# Minibinder mutations against a PilZ domain-containing protein

The target was a PilZ domain-containing protein from Acidobacteriota, possibly a single domain of it.

Target sequence: MDRRKEYRLDIELSVRIWGVDRNARPFAELVRATSVSDSGAVLLDVHSKLHAGEVLDVQHEARKAQFRVVWTRPGEMGIQALPREAPIFAVGMPKTFEMAGTG

Starting binder sequence: SEEEEVEELLEELKEIIEEIKEVAKEEGLDLKEEIKSMIEMTKADLEYYKSDDPDYEKRIKSLKKLIKALKKFLKEVESQ

In silico complex, binder last:
Amino acid sequence: MDRRKEYRLDIELSVRIWGVDRNARPFAELVRATSVSDSGAVLLDVHSKLHAGEVLDVQHEARKAQFRVVWTRPGEMGIQALPREAPIFAVGMPKTFEMAGTG
Amino acid sequence: SEEEEVEELLEELKEIIEEIKEVAKEEGLDLKEEIKSMIEMTKADLEYYKSDDPDYEKRIKSLKKLIKALKKFLKEVESQ
């Protein structure tokens, strides 16, 4: 089994995030996620300040999972689901898009 | 005080909880179960941090405050 490069969709989703920030203060906010895959996303317009390696909780619609921050930059962060978390983003993305995009 | 900090957090949470109510209604979810799920996820976060983290005590204190605020809100929902 190779280390599968996950399929990423260049769409924007609304997600809710919460946890403790880099100053150990509780936070909760609504942000946008893009570049989504089964295990990852880029969060946009994030006001909470976290460090790479920190954990946060993420919710998309009814689905919730724990993620780890992989990288940060002003107003943005890349996140990756913790091991064994069920996918909350890309599972159930349109099959027709996947077929159309592979050409 | 601790009580003041929890009340401030409850005020902050009111907006997020209103959104959770709206999502639960739109998705046909049980609001009580959604709040319980958030509490359980936040409790799981307590076990993620290790005591050698330089901000460990602050993080644990903040997570417990968040749990307490969610539990207070759950009680209000359960009494409805």

Every structure and outcome here came from computational prediction rather than laboratory measurement.

## Salt bridges and the middle of helix 1

Trial 1 made I16V + E34K in the starting binder, and predicted binding was much weaker. Binder Ile16 had rested on target Ala28 and Glu29, while binder Glu34 had formed a salt bridge with target Lys64. The variant could not be placed reliably, perhaps because the new lysine repelled Lys64. The starting binder remained the parent sequence, the best design so far and the base for further mutations.

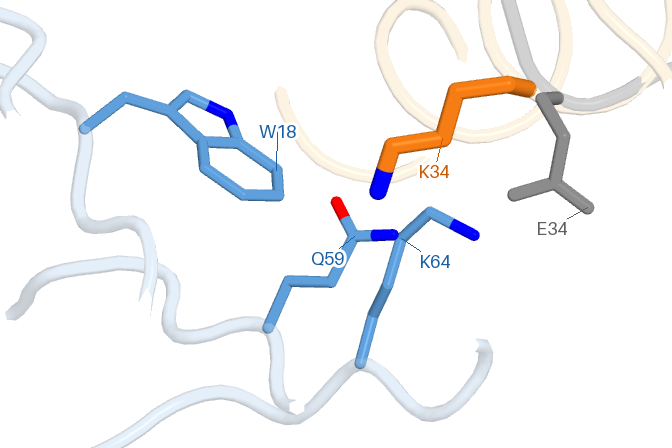
E34K overlaid on the parent's pose, with the old side chain gray, the new one orange, and target Trp18, Gln59 and Lys64 blue. Dashes in these pictures mark polar contacts in a single prediction; a bond that most other predictions lack is treated as absent in the text.

With R59A in trial 2, predicted affinity fell sharply. Binder Arg59 had lain against target Val20 and Ala24, hydrogen-bonded to the Asp21 backbone and paired with Glu54. Alanine has neither the reach nor the charge for this, which probably explains why no dependable binding arrangement emerged.

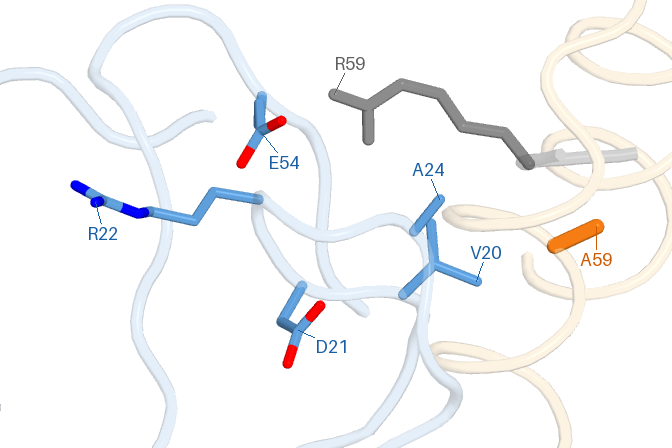
R59A overlaid on the parent's pose, near target Val20, Asp21, Ala24 and Glu54.

Trial 3 tested I16V alone, and predicted binding was stronger. The smaller side chain kept target Glu29 and exchanged Ala28 for Arg16 and Leu30, suggesting a better fit against these strands. Val16 entered the parent sequence. The result also pointed to E34K as the likely problem in trial 1.

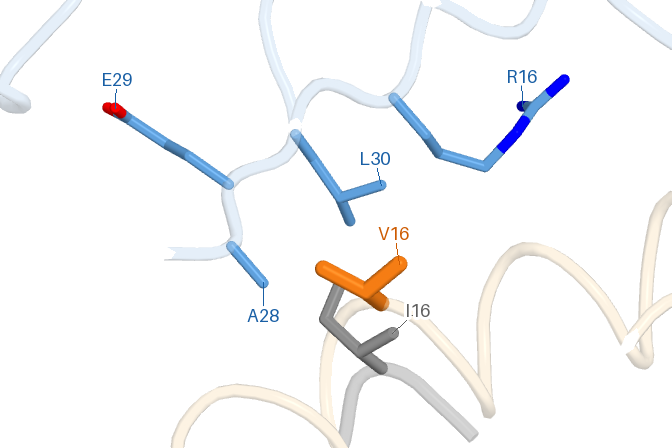
I16V beside target Arg16, Ala28, Glu29 and Leu30.

## Packing across the target's strands

In trial 4, E12L + M41L raised predicted affinity greatly. Binder position 12 only grazed the target before and after. Like the methionine, binder Leu41 met target Asp57, Lys64 and Ala65, but it traded Trp18 for Gln66. A less flexible hydrophobic side chain may have seated helix 2 better, although neither mutation was tested alone. Both were carried forward.

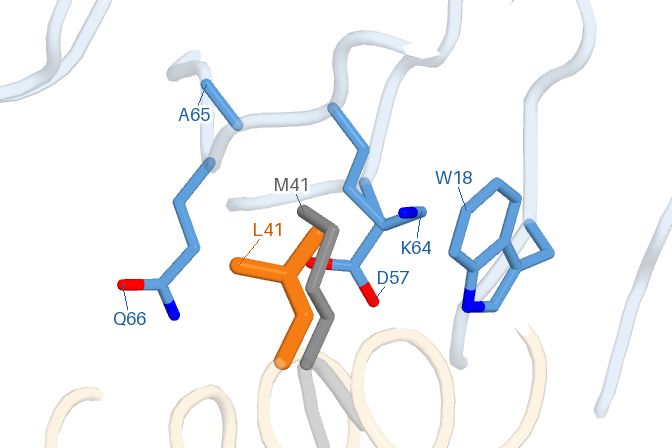
M41L among target Trp18, Asp57, Lys64, Ala65 and Gln66.

K58I + L66Y, in trial 5, was expected to hurt badly. Binder Lys58 had touched target Ala24 and hydrogen-bonded to the Asn23 backbone, while binder Leu66 had covered target Gly19. The variant's placement was uncertain. Isoleucine cannot make that side-chain hydrogen bond, and tyrosine may have been too large for the space over the glycine.

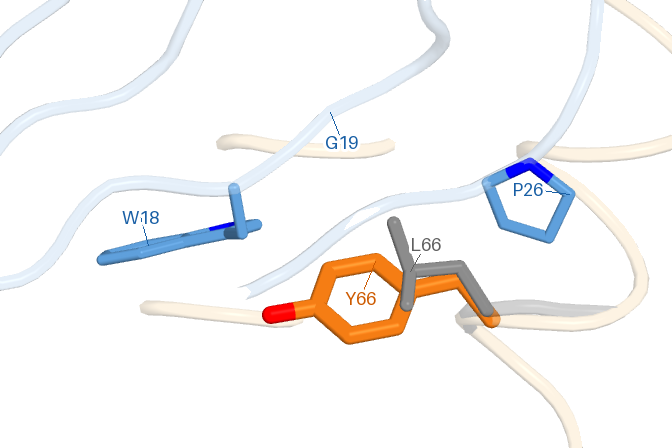
L66Y overlaid on the parent's pose, near target Trp18, Gly19 and Pro26.

Trial 6 introduced A44I + K58S, and predicted binding was far weaker. The backbone of binder Ala44 had hydrogen-bonded to target Gln66, whereas isoleucine only brushed Gln66 and Arg84. Binder Ser58 lost the bond to target Asn23 and scarcely reached Ala24. Either added bulk on helix 2 or reduced reach on helix 3 could have been responsible.

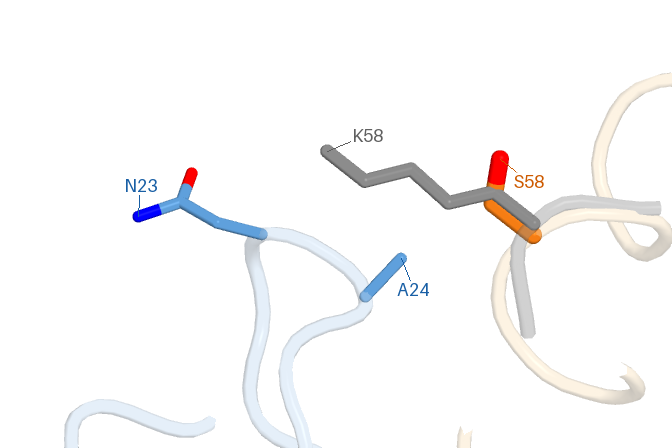
K58S beside target Asn23 and Ala24.

For E19Y + L41F + D45P in trial 7, predicted affinity fell steeply. Binder Tyr19 stayed against target Arg16 and bonded to the Glu61 backbone, but gave up the salt bridge to Arg16. Binder Phe41 lost target Asp57, and binder Pro45 lost the aspartate's hydrogen bond to target Gln66. Proline may also have distorted helix 2, though the individual effects could not be separated.

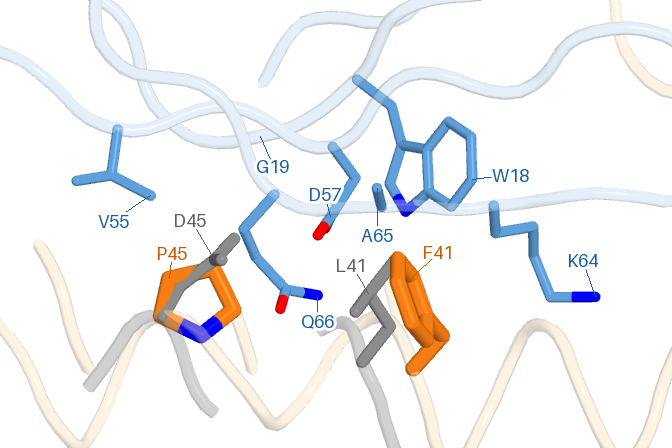
L41F + D45P facing target Trp18, Val55, Asp57, Lys64 and Gln66.

Y48E, in trial 8, left predicted binding about the same. Glutamate kept the tyrosine's contacts with target Val55 and Leu82 and added a salt bridge to Arg68. The new charge pair may simply have offset the loss of the ring. The parent sequence kept Tyr48.

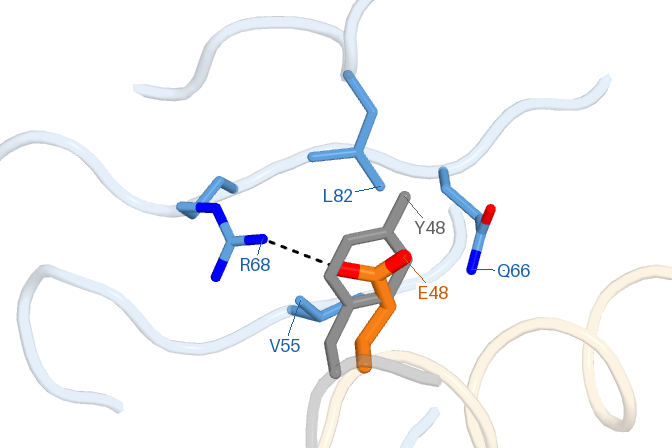
Y48E near target Val55, Gln66, Arg68 and Leu82.

## Around target Val20 and Pro26

Trial 9 made L12F, and predicted affinity fell. Binder Leu12 had only skimmed target Ala28, while phenylalanine lay against Pro26, Phe27 and Ala28. Along the same helix, however, binder Leu13, Val16 and Ile20 lost their respective contacts with target Ala28, Arg16 and Gln59. The ring may have gained its local packing by displacing helix 1.

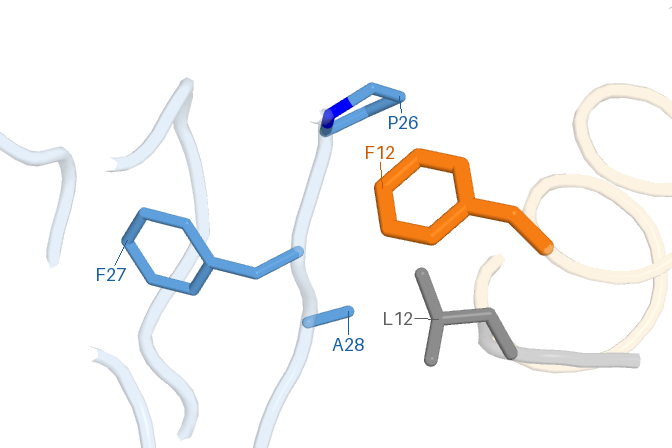
L12F beside target Pro26, Phe27 and Ala28.

V23I + R59K + L63T, in trial 10, was expected to help. Binder Ile23 retained the contacts with target Glu61 and Ala62. Binder Lys59 kept target Val20, Ala24 and the Glu54 salt bridge, losing the Asp21 hydrogen bond but reaching Arg22. Binder Thr63 made less contact with target Val20 than leucine had, while elsewhere binder Leu12 gained target Pro26. These shifts did not single out a cause, and all three mutations joined the parent sequence.

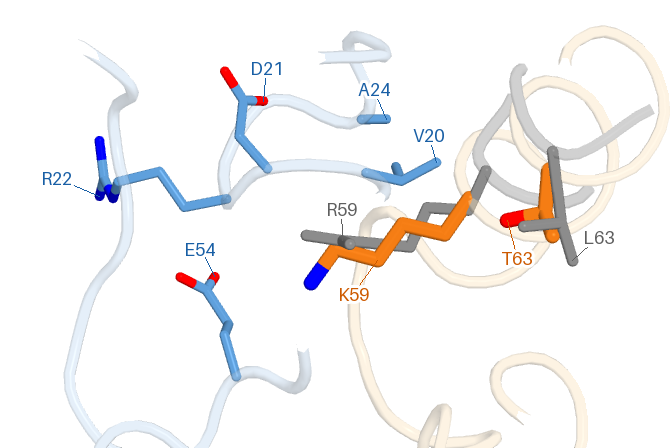
R59K + L63T near target Val20, Asp21, Arg22, Ala24 and Glu54.

## Around target Lys64, Gln59 and Asp57

Trial 11 combined L13S + E34Q, and predicted binding was weaker. Binder position 13 remained at the fringe of target Ala28, while binder Gln34 replaced the salt bridge to target Lys64 with a hydrogen bond. Helix 1 also lost contacts with target Pro26, Phe27 and Gln59. The missing charge was one plausible cause, and poorer support of the helix by serine was another.

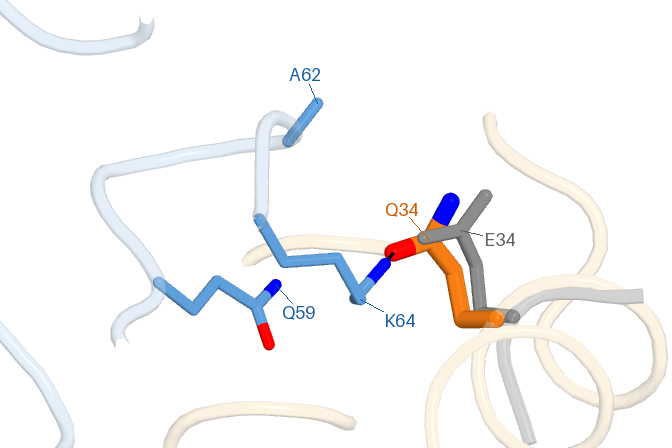
E34Q near target Gln59, Ala62 and Lys64.

With I20G + E34Q in trial 12, predicted affinity dropped a long way. Binder Ile20 had leaned on target Gln59. In the variant, both Gln34 and the Gly20 backbone hydrogen-bonded to target Arg16, and binder Leu12 left target Pro26 and Phe27. This suggested a shifted binder, possibly because glycine removed a packing side chain and loosened helix 1.

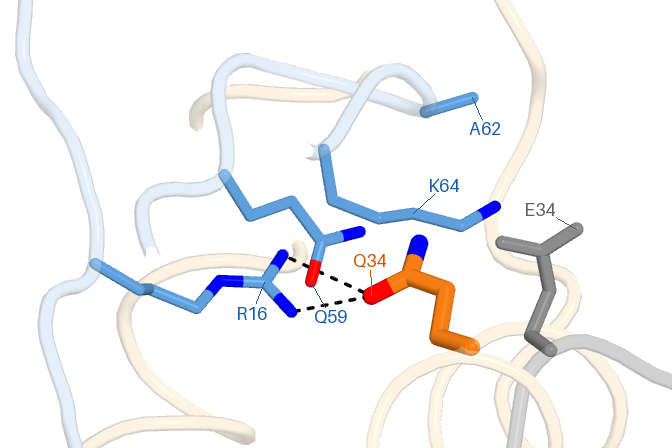
E34Q with target Arg16, Gln59, Ala62 and Lys64.

Trial 13 tested S37D, and predicted affinity was essentially unchanged. The serine's hydrogen bond to target Lys64 became a salt bridge. Since binder Glu34 already paired with that lysine, a second acid may have had little to add. Ser37 stayed in the parent sequence.

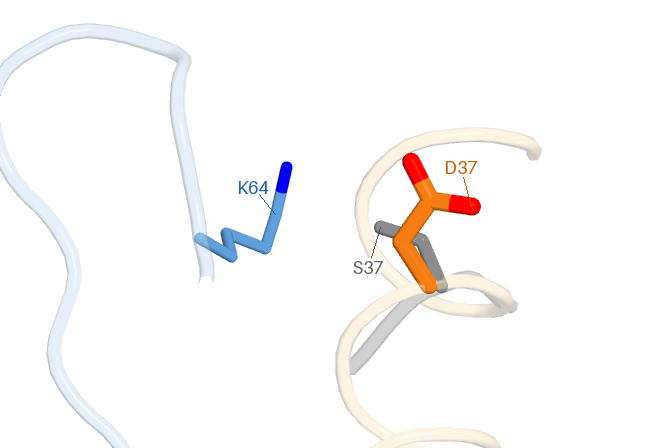
S37D beside target Lys64.

In trial 14, I20N + D45L made predicted binding much weaker. Binder Asn20 lost target Gln59 and hardly reached Arg16. Binder Leu45 contacted target Gly19 and Val55 and removed a negative charge close to Asp57, but sacrificed the hydrogen bond to Gln66. Any relief from repulsion was apparently outweighed by losses at one or both positions.

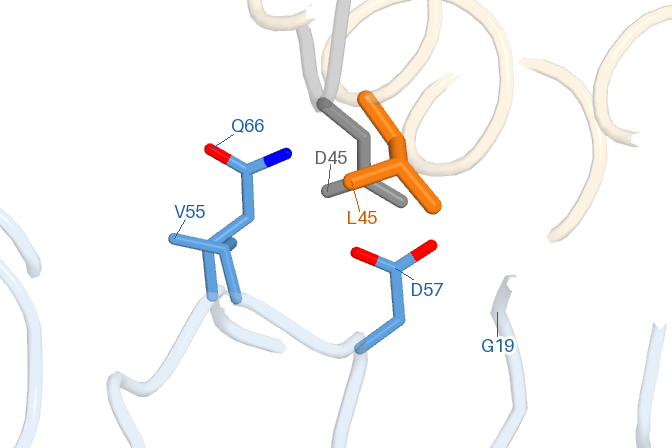
D45L among target Gly19, Val55, Asp57 and Gln66.

V16A + L29V + L41K, in trial 15, was expected to hurt. Binder Ala16 made only glancing contacts where valine had rested on target Arg16 and Ala28, and binder position 29 lost its faint touch on target Ala62. Binder Lys41 kept target Lys64 and paired with Glu85, but left Trp18, Asp57, Ala65 and Gln66. The new salt bridge seemingly did not repay the lost packing.

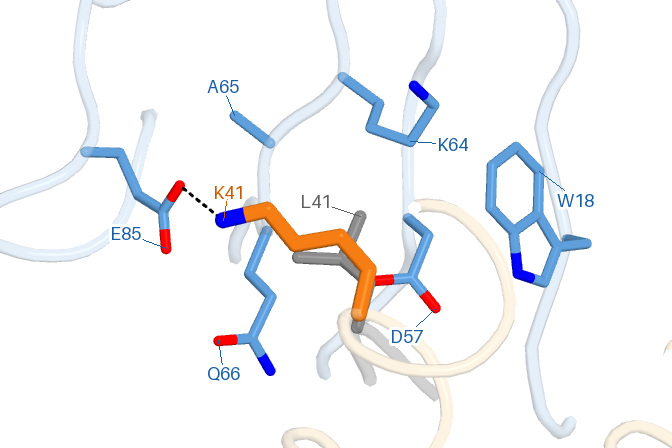
L41K with target Trp18, Asp57, Lys64, Gln66 and Glu85.

## Helix 3 and the neighbouring face of helix 1

Trial 16 introduced L9K + K59P + L66A, and predicted affinity fell heavily. In the parent sequence, Leu9 had met target Pro26, Lys59 had paired with target Glu54, and Leu66 had covered target Gly19. No reliable complex was predicted. Replacing both leucines probably cost hydrophobic contact, while proline removed a charge and may have disrupted helix 3.

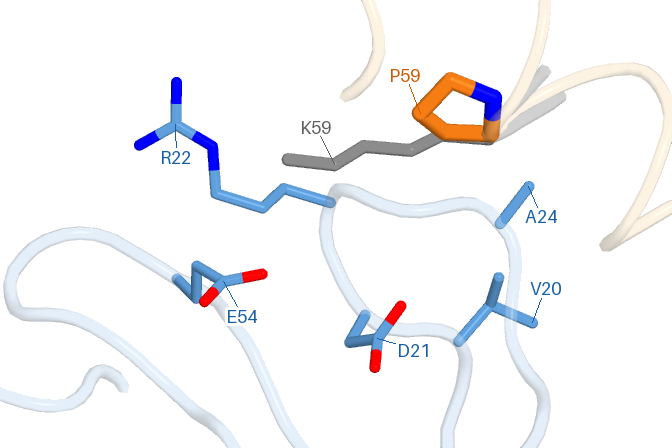
K59P overlaid on the parent's pose, near target Val20, Arg22, Ala24 and Glu54.

After L12F + E34D + L66I in trial 17, predicted binding was weaker. Binder Asp34 preserved the salt bridge to target Lys64, and binder Ile66 kept target Gly19 while adding Pro26. Binder Phe12 sat on target Ala28 rather than Pro26 and Phe27. Given trial 9, phenylalanine was a reasonable suspect, although the other mutations may have contributed.

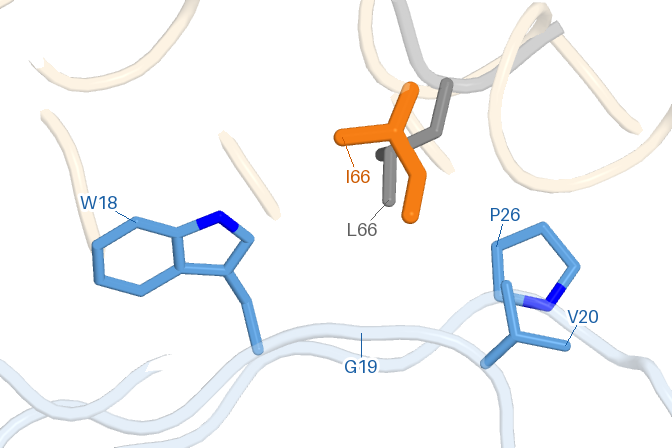
L66I near target Trp18, Gly19, Val20 and Pro26.

Trial 18 made V16S + D55S + K59E, which was expected to hurt greatly. Binder Asp55 had been marginal to the interface, but Val16 had contacted target Arg16 and Ala28, and binder Lys59 had paired with target Glu54. The variant's position could not be resolved with confidence. Repulsion between the new glutamate and Glu54 was a plausible cause, alongside lost valine packing.

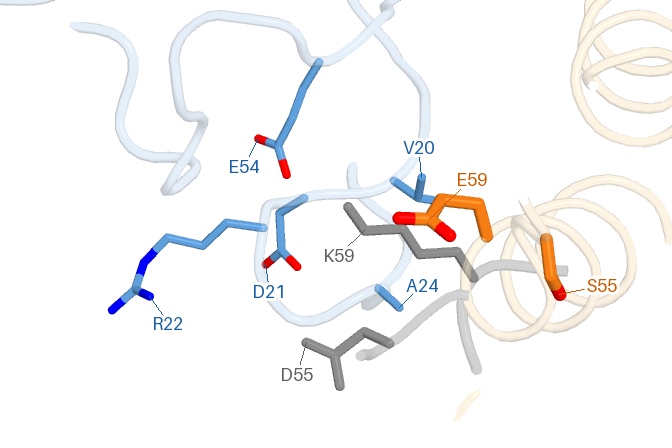
K59E + D55S overlaid on the parent's pose, near target Val20, Arg22, Ala24 and Glu54.

## The whole interface

The best design was the one from trial 10, carrying E12L + I16V + V23I + M41L + R59K + L63T. Its predicted binding was far stronger than that of the starting binder, and its interface was modelled with confidence.

Final binder sequence: SEEEEVEELLELLKEVIEEIKEIAKEEGLDLKEEIKSMIELTKADLEYYKSDDPDYEKKIKSTKKLIKALKKFLKEVESQ

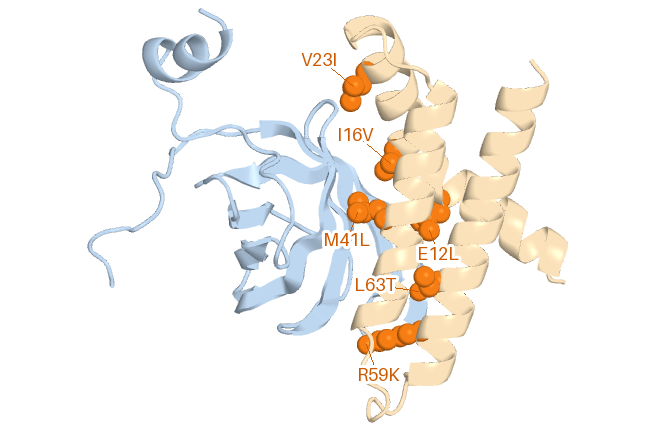
The final complex, with the target pale blue, the binder pale orange and side chains that differ from the start as orange spheres.

The predictions favored medium-sized aliphatic side chains against the target's strands. On the binder, these were Leu12 at target Pro26 and Phe27, Val16 at target Arg16 and Ala28, Ile20 at target Gln59, Leu41 between target Trp18 and Gln66, and Leu66 over target Gly19. Single mutations supported Val16 over isoleucine and Leu12 over phenylalanine, while the other preferences came from combined mutations.

Around that packing, the predictions favored a long, positively charged side chain at binder position 59 for target Glu54, and an acid at binder position 34 for target Lys64. The best design also retained binder Glu19 for target Arg16, and binder Ala44 and Asp45 for hydrogen bonds to target Gln66. Extra salt bridges from binder positions 37 and 48 brought no clear predicted gain.

The predictions argued against removing or reversing the charge at binder positions 34 and 59, and against phenylalanine at 12. With less certainty, because the mutations came in groups, they also disfavored aromatic rings at binder positions 41 and 66, very small or polar replacements at 16, 20 and 41, and proline or glycine within the contacting helices.